Interviewer: Which surface does this minibinder cover on its target, a MarR family winged helix-turn-helix transcriptional regulator from Propioniciclava sp.?

The target is: MTTPGRGAEFEDAFRALYLAYHRRDGPRSDVPAASRAVLTHLVLTGPVTIGELAVHLQRSQSVVSDIVGHLVRDGYLDRATDPADRRRVQVWLSPHGRALLDRLNRVLDVPLLDAALATTADADALIRGLHALAAQARTLPREEHDHDHTDL

The starting binder is: MSFKERFEKAARKIRRGLDLLESLVSAAEAALAAGDEDEASWLAFRIMNAREEIADDLRDIKAKFGKEYAEEIQKLRERFIPLLAHSEKIDEQ

The two are predicted to dock like this:
Amino acid sequence: MTTPGRGAEFEDAFRALYLAYHRRDGPRSDVPAASRAVLTHLVLTGPVTIGELAVHLQRSQSVVSDIVGHLVRDGYLDRATDPADRRRVQVWLSPHGRALLDRLNRVLDVPLLDAALATTADADALIRGLHALAAQARTLPREEHDHDHTDL
Amino acid sequence: MSFKERFEKAARKIRRGLDLLESLVSAAEAALAAGDEDEASWLAFRIMNAREEIADDLRDIKAKFGKEYAEEIQKLRERFIPLLAHSEKIDEQ
Repeated sequence: MTTPGRGAEFEDAFRALYLAYHRRDGPRSDVPAASRAVLTHLVLTGPVTIGELAVHLQRSQSVVSDIVGHLVRDGYLDRATDPADRRRVQVWLSPHGRALLDRLNRVLDVPLLDAALATTADADALIRGLHALAAQARTLPREEHDHDHTDL
Repeated sequence: MSFKERFEKAARKIRRGLDLLESLVSAAEAALAAGDEDEASWLAFRIMNAREEIADDLRDIKAKFGKEYAEEIQKLRERFIPLLAHSEKIDEQ
């Protein structure tokens, strides 16, 4: 008889929790999906010009320019001259844009979780246990350990 | 480890991350085509984490090795950008 280890059991529970509470319609937002894609791309690639962004996203430069213009107007992106080439104007996330993207990247339905946790016995202990487990990872190596298979 | 061995270890980590991202994107497309909304959502979550890790690793490897290994790092970035763009189109679904 084989029983899954505690790590496999945890993963099964974590997946069940994610599927029970994830945002089912995607992140609710007044930010269009194409605008969110631009913000995600910039935070992961660093500053680029509109021309480079259009090539990366495989969209026309006029469409990308319109999206960027909207995001600059709303305060989510800034334009800045590239220090290495003053003829290049790059776009990058403002602090407000980074804060917006962090909010959009929430993956769980927090109101639903709040409701469920309000009636869950041991909810505080659960939250503390999750924090403790996450902190434990900082003390563990991520590489495979040596393979002395005869320790006992 | 030598400077070169440290670069090679860092580059190997990024290549493994890129391999994983490529397989996750492919699996997510398959899940969407099959109408498996739960699997598609789970894969989207994994994709989000995979691309963030690659982006962090690319910034780190460039900071530590960018002078001496610029061409090799650029090749890793050139592989990443199309996969990232593909994953962003999946996010829109």

Designer: A mostly helical surface, spanned by the binder's second helix. One target patch includes Phe14, Arg15, Tyr18 and Val107, and another includes His41, Leu44 and His56. All structures and binding effects here are computed rather than measured.

Interviewer: How does predicted affinity change in the first trial, I81D/L84N?

Designer: It falls sharply, so the starting design remains our reference. Binder Ile81 rests against target His56, and Leu84 against target His41 and Leu44. With polar replacements, no reliable bound arrangement emerges. Lost hydrophobic packing is a plausible cause, though neither swap is isolated.

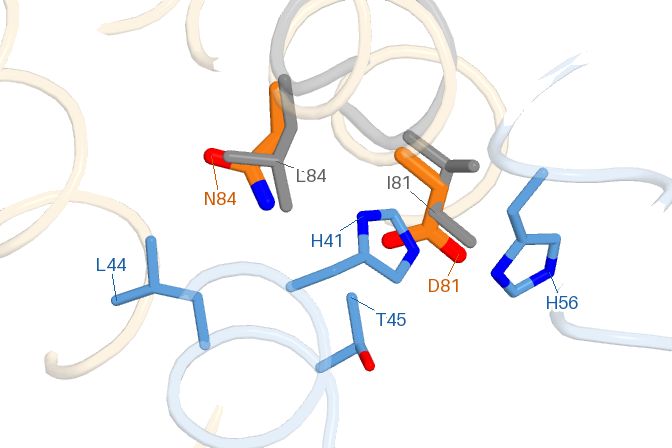
I81D/L84N laid onto the earlier pose, with old side chains gray, new ones orange, and target His41, Leu44, Thr45 and His56 blue. Here and below, any dashes link polar atoms that lie close in one sampled model; only those that persist from model to model count as bonds in the text.

Interviewer: Say what A30E does to the interaction.

Designer: It tightens the modelled interaction and joins the reference. Neither alanine nor glutamate at this first-helix position keeps contact with the target, so contacts don't explain the gain.

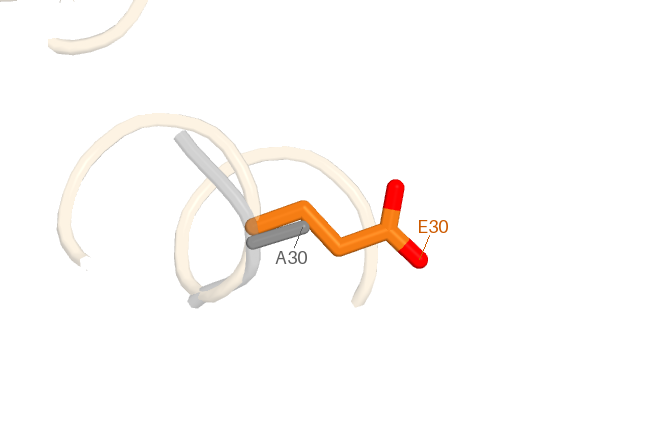
A30E, with no target residue near enough to draw.

Interviewer: Does A28S/E88Y reduce the binder's hold?

Designer: No, the predicted hold becomes firmer, and both swaps are kept. Binder Glu88 touches and hydrogen-bonds to target His41. Tyr88 retains packing and a hydrogen bond there, while also reaching target Ala37, Thr40 and Leu57. That broader fit may help, although Ser28, off the interface, could contribute.

Elsewhere, binder Arg59 gains a hydrogen bond to target Leu44's backbone, and binder Ala85 meets target Gln58. Binder Leu84 loses its packing, and Arg77 its bond to target Thr45's backbone.

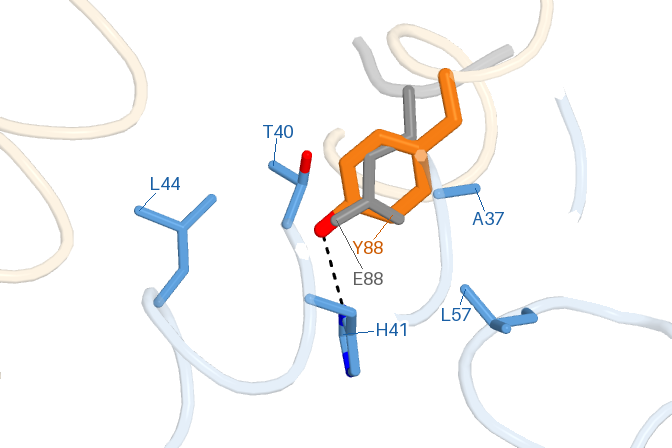
E88Y with target Ala37, Thr40, His41, Leu44 and Leu57.

Interviewer: Is it fair to say W42R/E92I outperforms the reference?

Designer: No, it is predicted to underperform badly and is dropped. Binder Trp42 lies against target Phe14, Arg15 and Tyr18, while binder Glu92 touches target Ala33 and forms a salt bridge with target Arg59. The variant has no convincing placement. Putting a positive charge in place of a broad ring beside Arg15 could be responsible, as could removing the salt bridge.

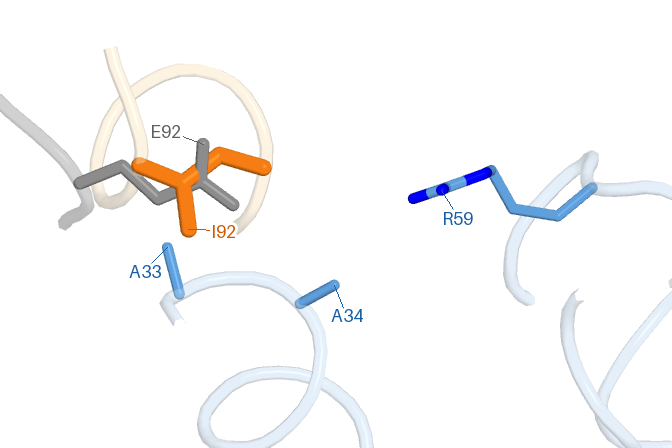
E92I with target Ala33, Ala34 and Arg59.

Interviewer: What happens to binding with I81R?

Designer: Predicted binding goes far down, so Ile81 stays. Its packing against target His56 gives way to an uncertain pose. Both charges have now fared poorly here, arginine on its own, suggesting that the site prefers a hydrophobic side chain.

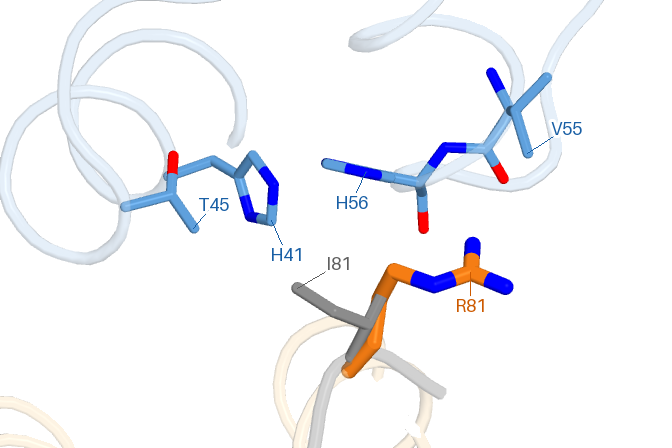
I81R laid onto the earlier pose, with target His41, Thr45, Val55 and His56.

Interviewer: Does K13L/F45I give the target a stronger partner?

Designer: No, a much weaker one by prediction, and neither swap is kept. Binder Lys13 has no steady target contact, whereas Phe45 nestles against target Phe14, Tyr18 and Val107. The variant cannot be placed confidently. Isoleucine may fit this aromatic patch less well, but the trial doesn't separate the swaps.

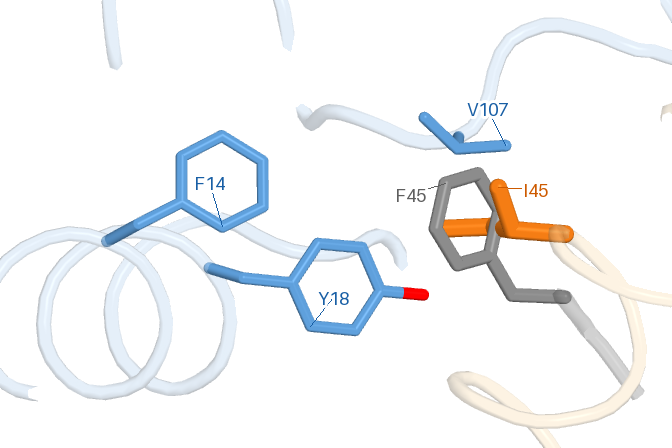
F45I with target Phe14, Tyr18 and Val107.

Interviewer: Describe the change in predicted affinity from K9G/F45V/R77H/A85Q.

Designer: It holds about steady, and the reference stands. Binder Val45 still reaches target Tyr18 and Val107 but misses Phe14. Binder Gln85 touches target Leu57 as well as Gln58, and positions 9 and 77 give up only glancing contacts. Binder Met48 also leaves target Val107, and binder Arg59 loses its backbone partner. Gains and losses may offset each other.

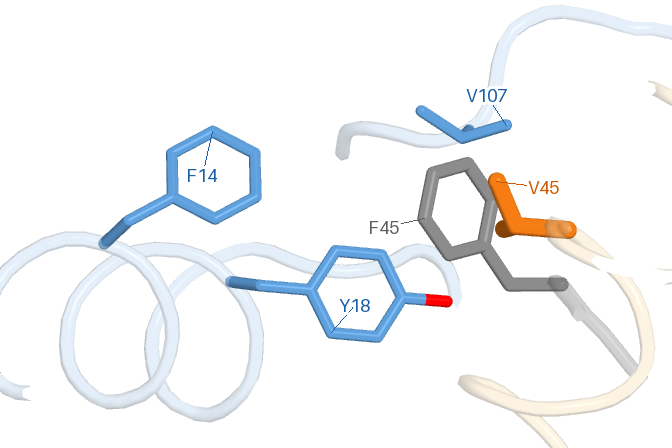
F45V with target Phe14, Tyr18 and Val107.

Interviewer: What does Y88F do to the interaction?

Designer: It greatly loosens the modelled interaction, so Tyr88 stays. Phenylalanine keeps the ring but lacks the hydroxyl, and no dependable pose remains. This suggests that the hydrogen bond to target His41 matters alongside the packing.

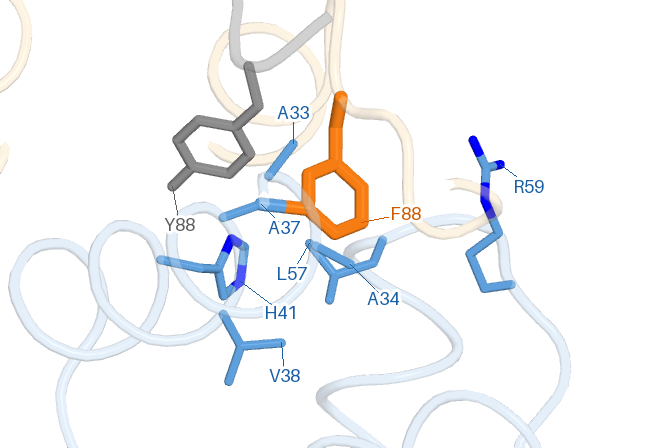
Y88F with target Ala33, Ala34, Ala37, Val38, His41, Leu57 and Arg59.

Interviewer: Does R51Q/R59K weaken the hold?

Designer: Yes, the predicted hold is greatly reduced, and the pair is discarded. In the reference, binder Arg51 leans on target Leu44 and binder Arg59 hydrogen-bonds to that residue's backbone. The variant's placement is uncertain. Its shorter side chains may fail to reproduce those contacts, with either swap possibly responsible.

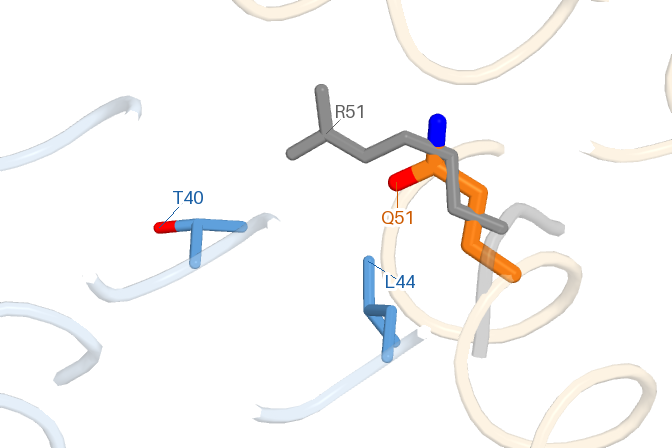
R51Q with target Thr40 and Leu44.

Interviewer: Does D38W outperform the reference?

Designer: No, its computed binding is far worse, so Asp38 stays. That small binder residue sits against target Leu19, and tryptophan yields no trustworthy pose. The ring may be too bulky, or aspartate may help stabilize the start of the second helix.

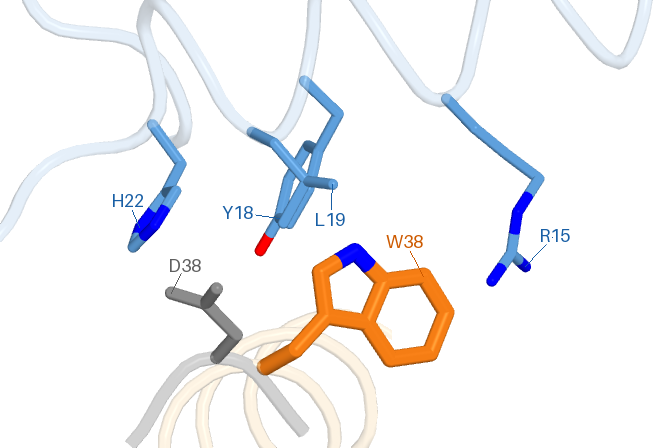
D38W with target Arg15, Tyr18, Leu19 and His22.

Interviewer: What happens to binding with A27E/D91E?

Designer: It is expected to go up, and this becomes the reference. Neither position, one on each helix, steadily touches the target before or after. Binder Leu84 regains contact with target His41, so the benefit may be indirect.

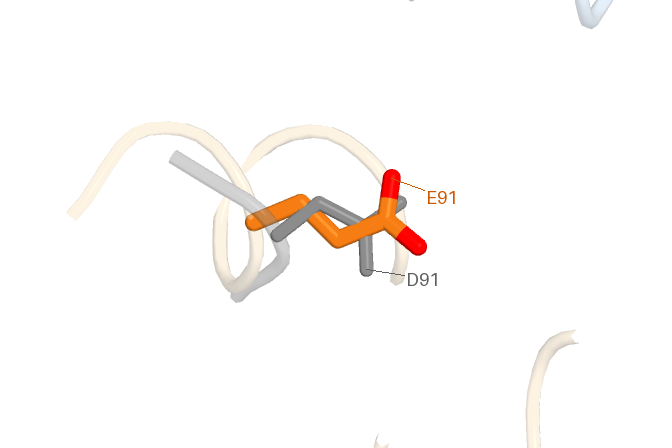
D91E, with no target residue near enough to draw.

Interviewer: Does F45V alone make a stronger partner?

Designer: No, a far weaker predicted partner, so Phe45 stays. The ring's contacts with target Phe14, Tyr18 and Val107 give way to an unreliable pose. Valine is tolerated in the earlier four-swap trial, so its effect seems to depend on context: those companions may compensate, or the changed reference may matter.

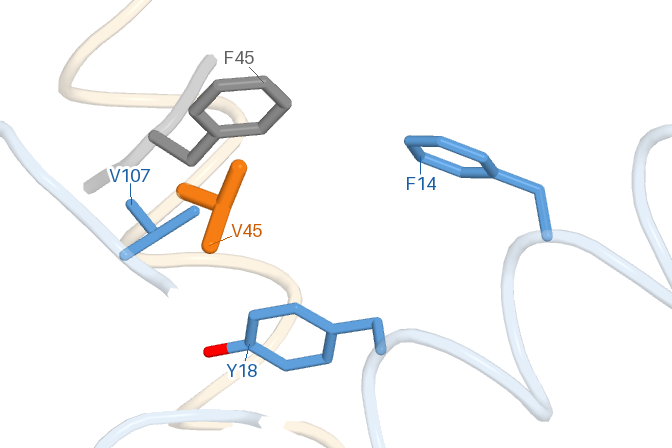
F45V with target Phe14, Tyr18 and Val107.

Interviewer: How does predicted affinity respond to K4E/V25L/K75E/P82K?

Designer: It rises, and all four carry forward. Binder Pro82 only grazes target Gln58, and Lys82 has no steady contact. The other three positions stay off the interface, while binder Ala85 loses a contact with target Leu57. The contacts don't explain the gain. Replacing proline could steady the second helix, but that swap isn't isolated.

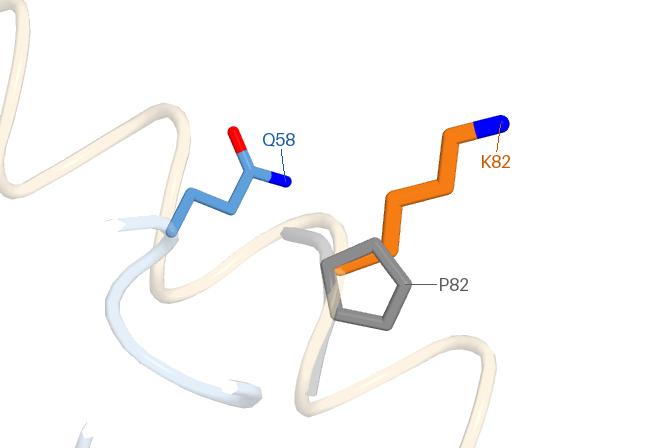
P82K with target Gln58.

Interviewer: Say what R16M/Y88M does to the interaction.

Designer: It loosens the computed interaction severely and is set aside. Binder Met16 settles against target His145, which arginine only brushes. Binder Met88 still touches target Ala37, Thr40 and His41, but loses Leu57 and the His41 hydrogen bond. Binder Met48, Arg51 and Glu92 lose packing against target Asn105, Leu44 and Ala33 respectively, though binder Arg77 regains its backbone bond. This fits a role for tyrosine's hydroxyl without excluding harm from R16M.

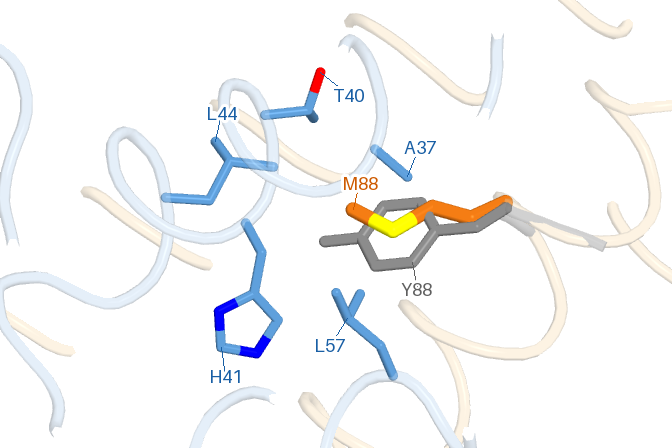
Y88M with target Ala37, Thr40, His41, Leu44 and Leu57.

Interviewer: Does R12P/F80M reduce the hold?

Designer: No, the predicted hold is essentially unaffected, and the reference is unchanged. Binder position 12 has no steady contact either way, and Met80 gives up phenylalanine's faint touch on target Leu44. Binder Arg6 picks up target Leu152. Proline often disrupts helices, but no net cost shows here.

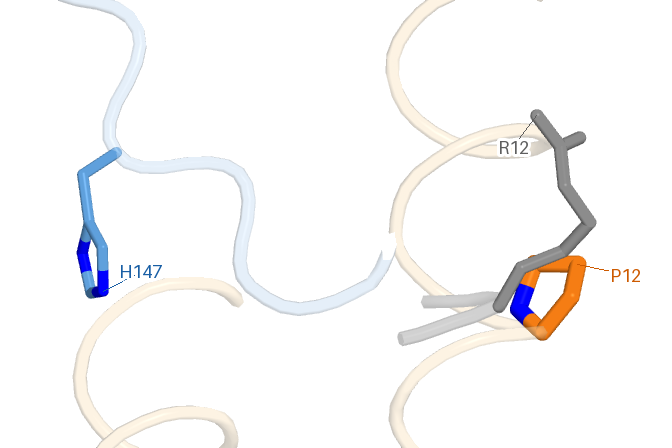
R12P with target His147.

Interviewer: Which design is best overall?

Designer: The one carrying K4E/V25L/A27E/A28S/A30E/K75E/P82K/E88Y/D91E. It is predicted to bind far better than the start, with a confidently modelled interface.

Its sequence is: MSFEERFEKAARKIRRGLDLLESLLSESEEALAAGDEDEASWLAFRIMNAREEIADDLRDIKAKFGKEYAEEIQELRERFIKLLAHSYKIEEQ

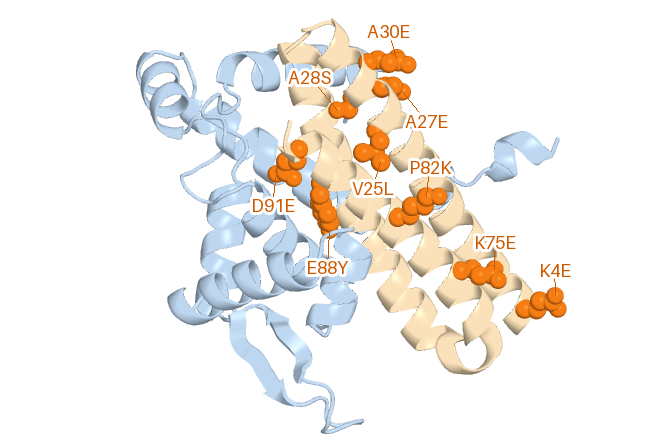
The final complex, with the target pale blue, the binder pale orange and side chains that differ from the start as orange spheres.

Interviewer: What does this target want from a binder?

Designer: The predictions favor a helix with aromatic side chains on both patches. Binder Trp42 and Phe45 cover target Phe14 and Tyr18, while binder Tyr88 offers target His41 both a ring and a hydrogen bond. Between them, the predictions favor hydrophobic Ile81 against target His56, and the best design keeps Arg51 and Leu84 against target Leu44. At the ends, it retains small Asp38, with Glu39 and Glu92 forming salt bridges to target Arg15 and Arg59. The trials probe binder positions 42, 51, 84 and 92 only in pairs, and never change position 39.

Single swaps argue against arginine at binder position 81, tryptophan at 38, valine alone at 45, and removing the hydroxyl at 88. Changes outside the interface, often to glutamate, accompany every predicted gain, so those positions are worth exploring while the main contacts are preserved.